# Side-chain changes in a minibinder against a Paramecium protein

The target is a phospholipase/carboxylesterase/thioesterase domain-containing protein from Paramecium.

Target sequence: MLSLKEVIPALTKDFTQGITRVDKHIYIQPKKEHKYTFIWMHGLEDVPDSFLAGFNNPELNPFDHQTTKVILLCAPVRPLTKNKGEMMTSWYDIMIPNWKQFWGIKSDKELWGVDQAIESRNFIWSLIDQEPIPKKNIFIGGFSQGCCMSLLAGLGYKESLGGILGNSGYLFPFTEIKNKTPIQILHGEEDEVIPYEFAEKSIQPLLKLENNLQFIKLKGIEHAMMLDNFKLMKEFVAKHLS

Starting binder sequence: LTPKEQRLLRLEKTYNRYKGGYEKVAATNPTGKKDKKQVAVQLEYYAEQMAYTQKFIDETKEQIKAAQ

Structure prediction before any mutation:
């Protein structure tokens, strides 16, 4: 089995005080008091380290660094079917390489590794369960695959969380919705990895629910986390802190 | 193209997107203390993302070379 280092060698080796790697995950501890927890999931073939530039910067972090624990999760290394079994960090398998084929397919198991997505969801749920703060003070989010996981885990959890901060992903059709957790989804209009139209269509079931959905099209933006993403997340968080 | 060569193309596109963001911010002319601080934060973000993406680019290039 390939190690994470052998697959993605750009791992951070040295951290500033208050940041640790436990197992594969990065923990950014609150400077004063643990009032909130923010759990973040990276995209396919990425690592949590890529998000330190945003979440370890008090001016960009959507949360107050004095009161918020940030957990940057790392996906397991798995073979990816659409890439002929290439080993990479992945929350769930993707079966079909082409979005045109995705539009015509009605079986979830032909599109995604559904069992893998459920395993990843259950792991995220175990972390939420273990957090020693009220669940309404727990926020989750992610980019790309991580966005899909934040929706799957956040909406399916047994009670409402503080909010879901989704970026450049989509809602699985098999997502169980068991709570009224507020949702923000940001998506680039020019996204060629996950077309805006696919994301917009995927979230249609959310429009008739009471989840306080904010779905924002980012004009001129492709598949990326730009500065506006952090600004918009901070504004959303400010409205939903308890 | 091989999977690693396809990954390299995606990484280079990502790098250039962050570079474009950096250059756009660098072209502004902030006048107030708050605005100058915001520009500095924005430049730092894009610079760190370029540096991090460059590490992935460099490793992917080595992987491609090693497979030849």
């Amino acid at each position: 089995m390939l190690s994470l280092k052998e697959v993605i060698p750009a791992l951070t080796k040295d951290f500033t005080q208050g940041i640790t790697r436990v197992d594969k995950h990065i923990y950014i501890q609150p400077k004063k008091e643990h009032k909130y927890t923010f759990i973040w999931m990276h995209g396919l073939e990425d690592v949590p380290d890529s998000f330190l530039a945003g979440f370890n910067n008090p001016e960009l972090n959507p949360f107050d660094h004095q009161t918020t624990k940030v957990i940057l999760l790392c996906a397991p290394v798995r073979p990816l079917t659409k890439n002929k079994g290439e080993m990479m960090t992945s929350w769930y398998d993707i079966m079909i390489p082409n979005w045109k084929q995705f539009w015509g397919i009605k079986s979830d198991k032909e599109l995604w590794g559904v069992d893998q997505a459920i395993e990843s969801r259950n792991f995220i749920w175990s972390l939420i369960d273990q957090e020693p703060i009220p669940k309404k003070n727990i926020f989750i989010g992610g980019f790309s695959q991580g966005c899909c996981m934040s929706l799957l885990a956040g909406l399916g959890y047994k009670e409402s969380l503080g909010g879901i901060l989704g970026n450049s992903g989509y809602l699985f059709p098999f997502t169980e919705i068991k709570n009224k957790t507020p949702i923000q989804i940001l998506h680039g209009e020019e996204d060629e990895v996950i077309p805006y139209e696919f994301a917009e269509k995927s979230i249609q079931p959310l429009l008739k629910l009471e989840n306080n959905l904010q779905f924002i099209k980012l004009k001129g933006i492709e598949h990326a986390m730009m500065l506006d993403n952090f600004k918009l997340m901070k504004e959303f968080v400010a409205k939903h802190l308890s | 193209l091989t999977p690693k060569e396809q990954r390299l193309l995606r990484l280079e596109k990502t790098y250039n997107r962050y570079k474009g963001g950096y250059e756009k911010v660098a072209a502004t002319n902030p006048t107030g203390k708050k605005d100058k601080k915001q520009v500095a934060v924005q430049l730092e973000y894009y610079a760190e993302q370029m540096a991090y993406t460059q590490k992935f680019i460099d490793e992917t290039k080595e992987q491609i070379k090693a497979a030849q």

None of these binders has been made or tested, so every structure and binding outcome here is a computed prediction.

## Trial 1: Y46L

Each trial is compared with the reference, the best design so far, which at first is the starting binder. Y46L replaces a tyrosine on the binder's second helix that rests against target M226 and L227. Versus the reference, the variant is predicted to be about an equally good binder.

Leucine keeps the contact with M226 but gives up L227. A smaller hydrophobic side chain seems adequate in this setting, but the change is not carried forward.

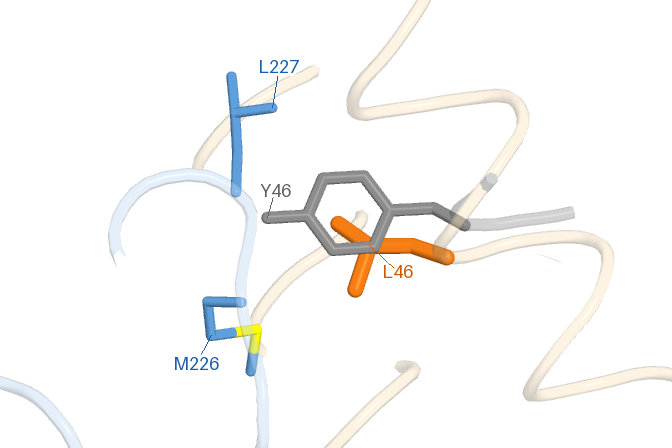
Binder Y46L beside target M226 and L227, with the old side chain gray, the new one orange and target residues blue. The close-ups each come from a single predicted structure, whose polar contacts are dashed; the description keeps to bonds found in a majority of the models.

## Trial 2: R7S/Y18Q

Both changes fall on the binder's first helix, where R7 forms a salt bridge with target E45 and Y18 lies against target M226. For this variant, the modelled interface binds far worse.

The binder can no longer be placed reliably on the target. Losing a charge pair and an aromatic contact together is a plausible cause, though their effects cannot be separated. The reference stays.

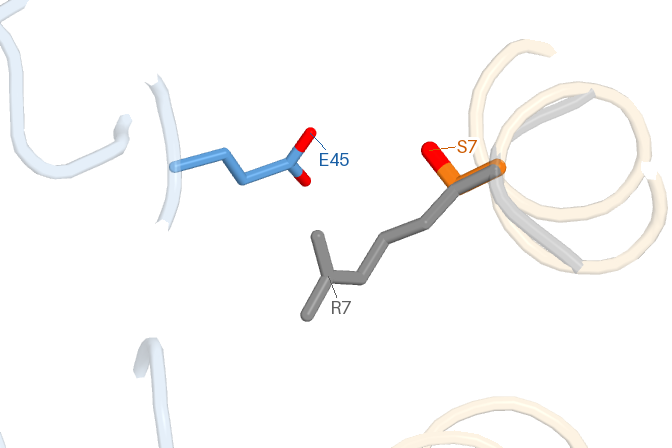
Binder R7S near target E45, with the variant superimposed on the earlier design's pose.

## Trial 3: Y45Q

Binder Y45, on the second helix, nestles among target A53, G54, L60, L227 and F230 and hydrogen-bonds to the backbone of M225. The complex with the Y45Q variant is predicted to bind far less tightly than the reference.

Glutamine makes no lasting contact, and the binder adopts a different pose. It probably cannot fill this largely nonpolar site as the aromatic ring does. Y45 is retained.

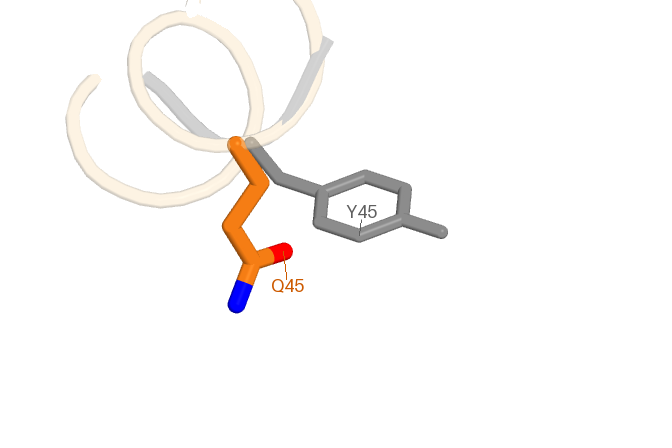
Binder Y45Q, with the old binder superimposed on the new pose and no target residue near enough to draw.

## Trial 4: Q42V

Q42V replaces a glutamine on the binder's second helix that touches target L227. In the predictions, this variant underperforms the reference and is set aside.

Valine still touches L227, so the local contact does not explain the decline. Elsewhere, binder R10 replaces K4 in a salt bridge to target E86, and binder K13 loses its bridge to target E192. Valine branches close to the backbone, which suits helices less well and may contribute.

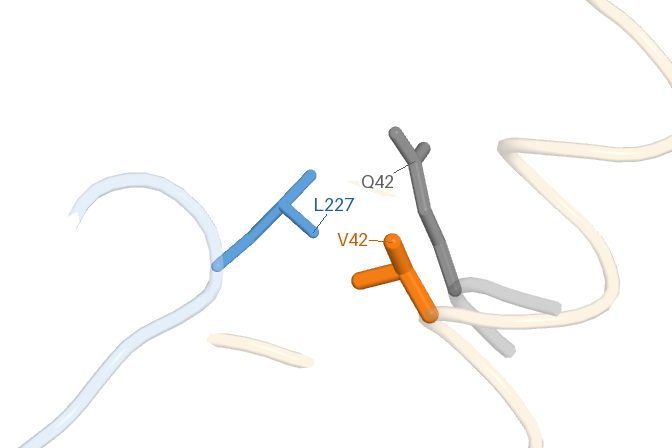
Binder Q42V next to target L227.

## Trial 5: Q49R

Binder Q49, on the second helix, hydrogen-bonds to the backbone of target S50. Q49R is expected to make binding neither appreciably tighter nor looser.

Arginine preserves that bond and adds a contact with target A53. Both side chains are long, flexible hydrogen-bond donors, which may explain why either serves. The reference keeps Q49.

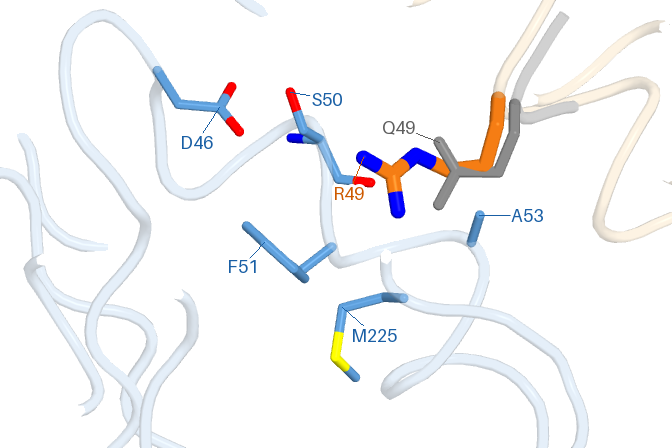
Binder Q49R among target D46, S50, F51, A53 and M225.

## Trial 6: R17Y

Binder R17, on the first helix, lies along target E222, A224 and M226 and forms a salt bridge with E222. Versus the reference, the R17Y variant is predicted to be much the stronger binder.

Tyrosine sacrifices the salt bridge but keeps those neighbours, reaches target I221, and hydrogen-bonds to the backbones of G220 and E222. Binder Y18 also gains contact with target A224. A close fit against this target loop appears to be worth more than the charge pair. This variant becomes the reference.

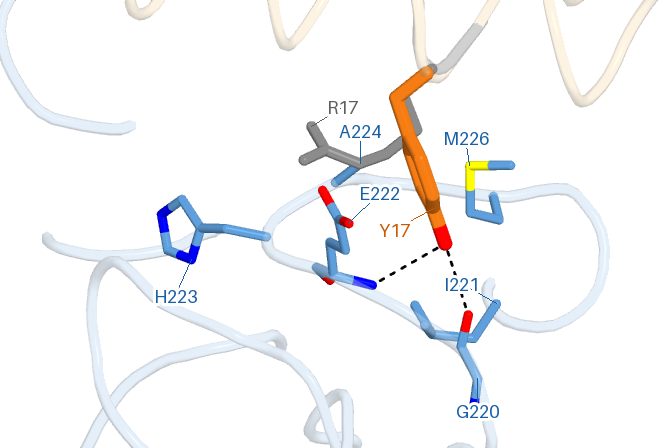
Binder R17Y alongside target G220, I221, E222, H223, A224 and M226.

## Trial 7: Y52P

Binder Y52, on the second helix, touches target A10, V47, D49 and S50 and hydrogen-bonds to the A10 backbone. With Y52P, the computed interface binds far worse.

No dependable pose emerges. Proline removes the broad aromatic surface and lacks the backbone NH that a helix uses for hydrogen bonding, so the damage could come from lost contacts, a distorted helix or both. Y52 stays.

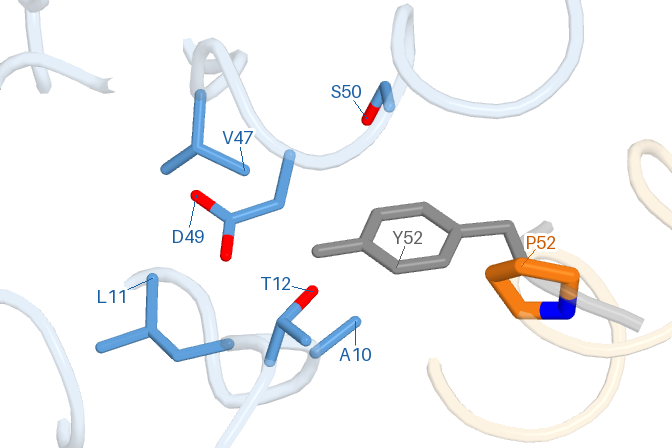
Binder Y52P with target A10, L11, T12, V47, D49 and S50.

## Trial 8: Q42N/E48L

On the binder's second helix, Q42 touches target L227 and E48 touches target A53. The complex with the Q42N/E48L variant is predicted to bind more tightly than the reference.

N42 still meets L227, while L48 reaches target V7 and L11 as well as A53. Binder Y22 and M50 gain contact with target M1, and binder A47 with target L2, although Y52 loses its hydrogen bond to target A10. Replacing a charge with leucine plausibly suits these nonpolar neighbours, but neither change is tried alone, so the credit belongs to the pair. Both join R17Y in the reference.

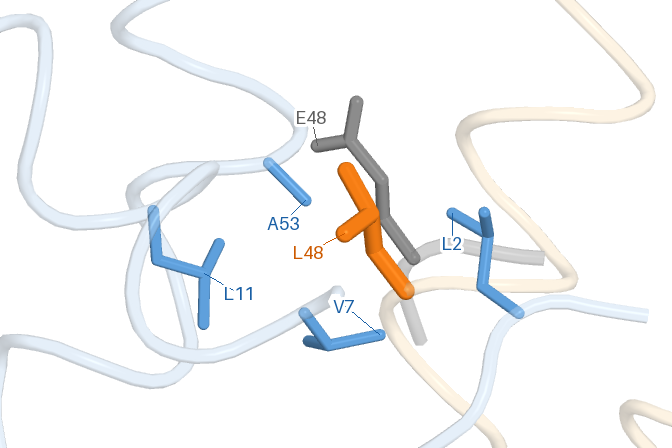
Binder E48L near target L2, V7, L11 and A53.

## Trial 9: Y17I

Binder Y17 contacts target I221, E222, A224 and M226, with hydrogen bonds to the G220 and E222 backbones. The Y17I variant outperforms the reference in predicted binding.

Isoleucine touches only E222 and M226, and its side chain cannot hydrogen-bond, so its own contacts do not explain the gain. Elsewhere, binder Y46 acquires a hydrogen bond to the backbone of target L227, while binder K37 loses its salt bridge to target E59. Perhaps the compact side chain lets the binder settle more favorably. The reference now carries I17, N42 and L48.

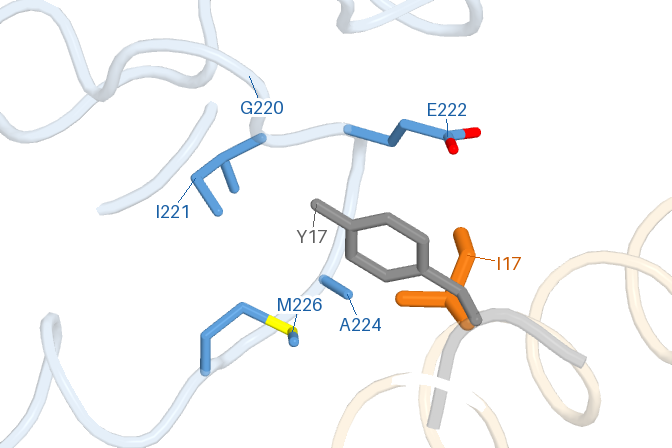
Binder Y17I beside target G220, I221, E222, A224 and M226.

## Trial 10: R7V

In the reference, binder R7 lies against target E45, pairing with its charge and hydrogen-bonding to its backbone. R7V is expected to give a looser binder.

Valine only grazes target E45 and N83. Short and uncharged, it probably lacks both the reach and the chemistry to engage this acidic loop residue. R7 is kept.

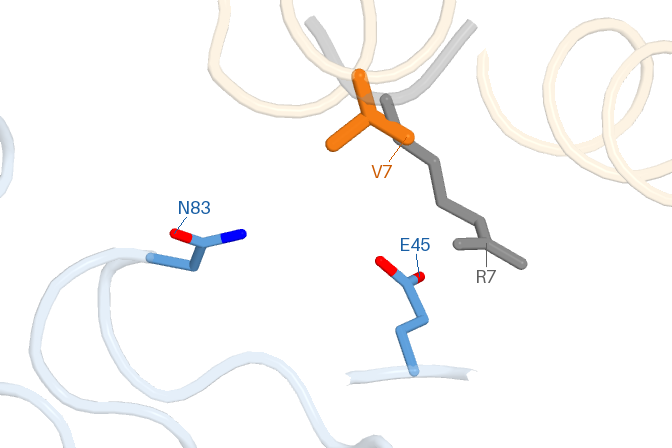
Binder R7V near target E45 and N83.

## Trial 11: R7Y/N42S

These changes replace binder R7, the partner of target E45, and binder N42, which rests on target L227. Versus the reference, the variant is predicted to be the weaker binder.

Tyrosine keeps the contact and backbone hydrogen bond with E45 but cannot form the salt bridge, and serine scarcely reaches L227. The result fits a preference for positive charge at binder position 7, though the shorter residue at 42 may also matter. Neither change is carried forward.

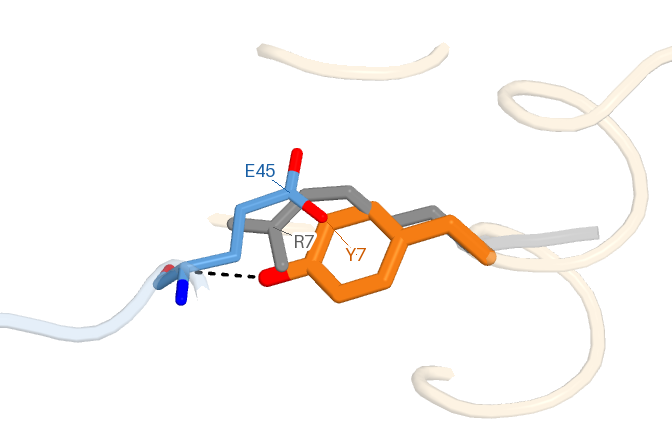
Binder R7Y against target E45.

## Trial 12: Y22H

Binder Y22, on the first helix, touches target M1 in the trial 8 design but has no persistent target contact in the present reference. For the Y22H variant, the modelled interface binds far worse.

The binder's placement becomes uncertain, and direct contacts offer no explanation. Tyrosine may support the binder's own fold in a way that the smaller, more polar histidine cannot. Y22 remains.

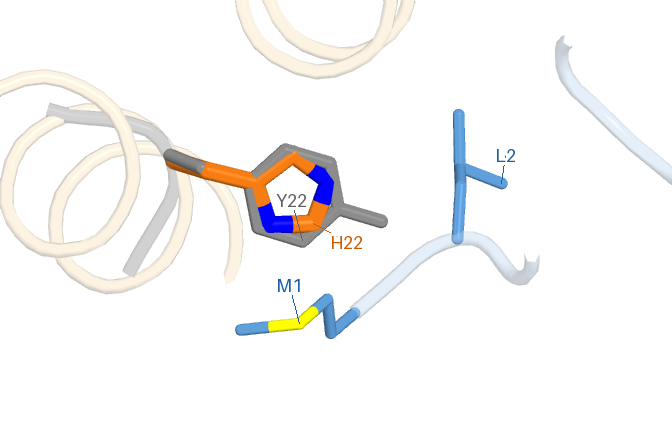
Binder Y22H near target M1 and L2, with the variant superimposed on the earlier design's pose.

## Trial 13: Q49V

Binder Q49 now only brushes target S50 and A53. The complex with the Q49V variant is predicted to bind far less tightly than the reference.

Valine makes marginal contact with S50, and the pose shifts. Binder I17 parts from target M226, binder Y45 parts from target G54, and binder Y46 loses its hydrogen bond to target L227. Given that arginine is tolerated in the starting binder, this position may need a long, polar, helix-friendly residue to keep its neighbours seated. Q49 stays.

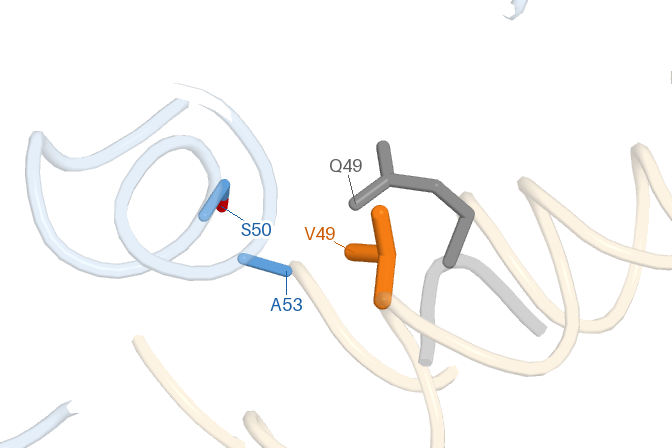
Binder Q49V beside target S50 and A53.

## Trial 14: Y46A

Binder Y46 covers target M226 and L227 and hydrogen-bonds to the L227 backbone. In the predictions, Y46A underperforms the reference by a wide margin.

Alanine holds no stable contact, the binder shifts, and binder M50 and Y52 lose touch with target M1 and L11, respectively. A methyl group is probably too small to span the gap to the target. The change is dropped.

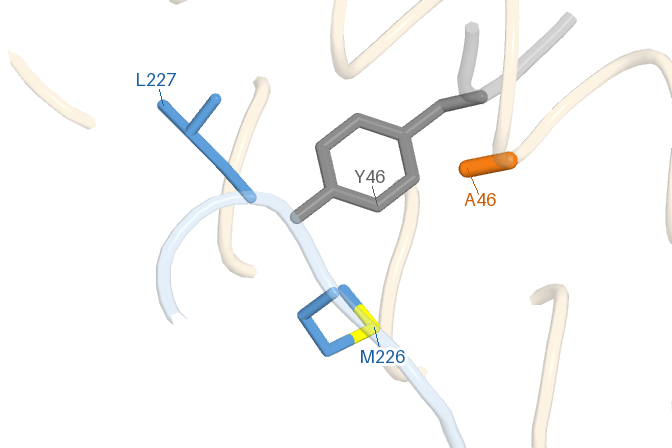
Binder Y46A with target M226 and L227.

## Trial 15: Y46M

Y46M replaces the same binder tyrosine, which touches target M226 and L227, with a flexible hydrophobic chain. It is expected to make the binder much looser.

Methionine touches both residues but lacks the backbone hydrogen bond, and binder Y18, Y45 and M50 each lose contacts. Leucine is tolerated here in trial 1, before that bond appears, so tyrosine may have become more important as the interface changed. Leucine is not retried, however, and side-chain shape could also account for the difference. Y46 is retained.

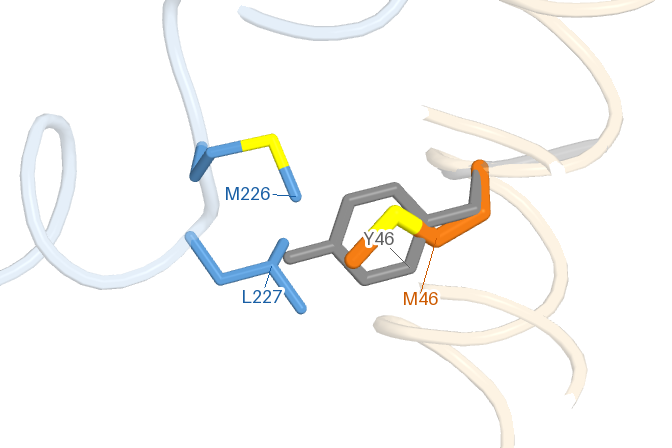
Binder Y46M with target M226 and L227.

## Trial 16: I17N

Binder I17 sits against target E222 and M226. With I17N, the computed interface binds worse.

Asparagine keeps E222 but loses M226, and binder K13 loses its salt bridge to E222. Isoleucine and asparagine are broadly similar in size, which suggests that nonpolar character matters beside the target's methionine. The reference keeps I17.

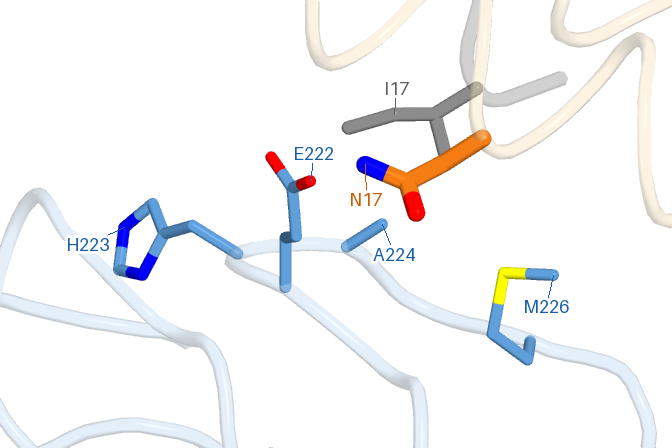
Binder I17N near target E222, H223, A224 and M226.

## Trial 17: K19W

Binder K19, on the first helix, makes no consistent contact with the target. The complex with the K19W variant is predicted to bind about as tightly as the reference.

Tryptophan reaches target M1, but binder M50 loses its contact with that same residue. One contact seems simply to replace another, and the change is not adopted.

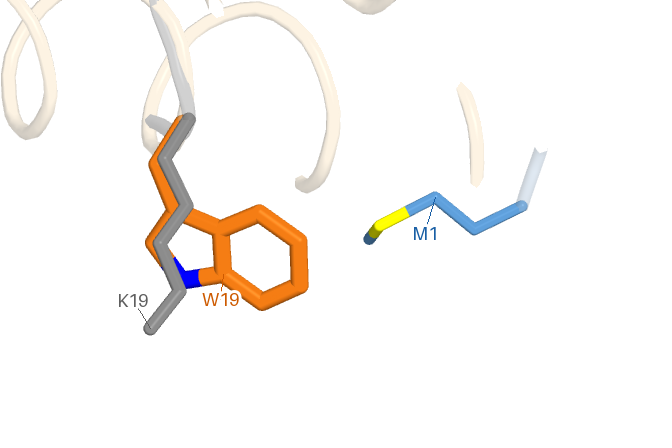
Binder K19W next to target M1.

## Trial 18: V41I

Binder V41, on the second helix, rests against target E59 and L60. The V41I variant roughly matches the reference in predicted binding.

Isoleucine touches the same residues, while binder M50 loses contact with target M1. The extra carbon apparently fits without finding anything more to grip. The reference is unchanged.

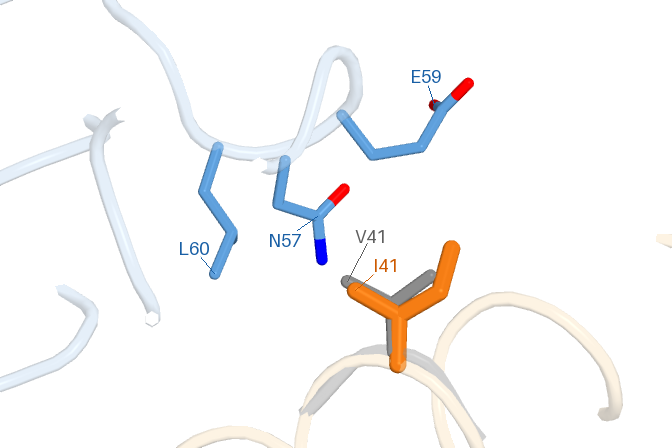
Binder V41I beside target N57, E59 and L60.

## The final design

The best design overall is the one from trial 9. It differs from the start by R17I/Q42N/E48L and is predicted to bind far better, with a confidently modelled interface.

Final binder sequence: LTPKEQRLLRLEKTYNIYKGGYEKVAATNPTGKKDKKQVAVNLEYYALQMAYTQKFIDETKEQIKAAQ

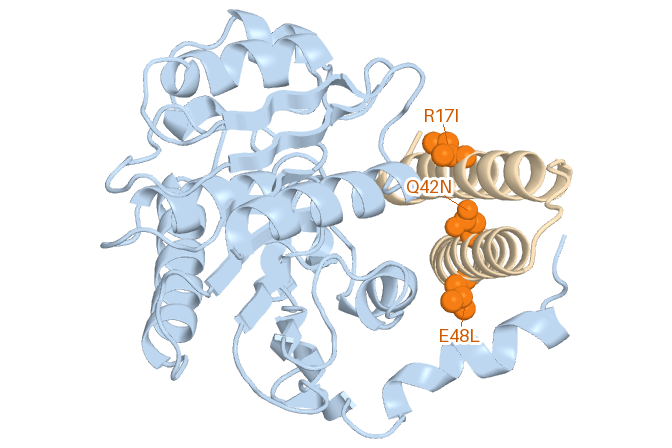
The whole final complex, with the target pale blue, the binder pale orange and the side chains that differ from the start as orange spheres.

## What this target wants from a binder

The predictions favor an interface built around aromatic residues on the binder's second helix. Y45 fills the site lined by target A53, G54, L60, L227 and F230, while Y46 covers target M226 and L227, and both hydrogen-bond to the target backbone. Binder Y52 extends the contact to target L11, D49 and S50, though its only replacement is proline, which says little about the ring itself.

On the first helix, the predictions favor arginine at position 7, facing target E45, and a compact hydrophobic residue at 17, beside target M226. There, isoleucine ranks above tyrosine and asparagine, and tyrosine well above arginine. Back on the second helix, N42 and L48 are favored as a pair, position 49 appears to suit a long polar side chain, and position 41 accepts valine or isoleucine.

The predictions argue against Y45Q, against alanine or methionine at 46, and against valine at 42 or 49 or proline at 52. They also favor keeping binder Y22 and Q49, since a residue with little or no target contact can still be costly to replace.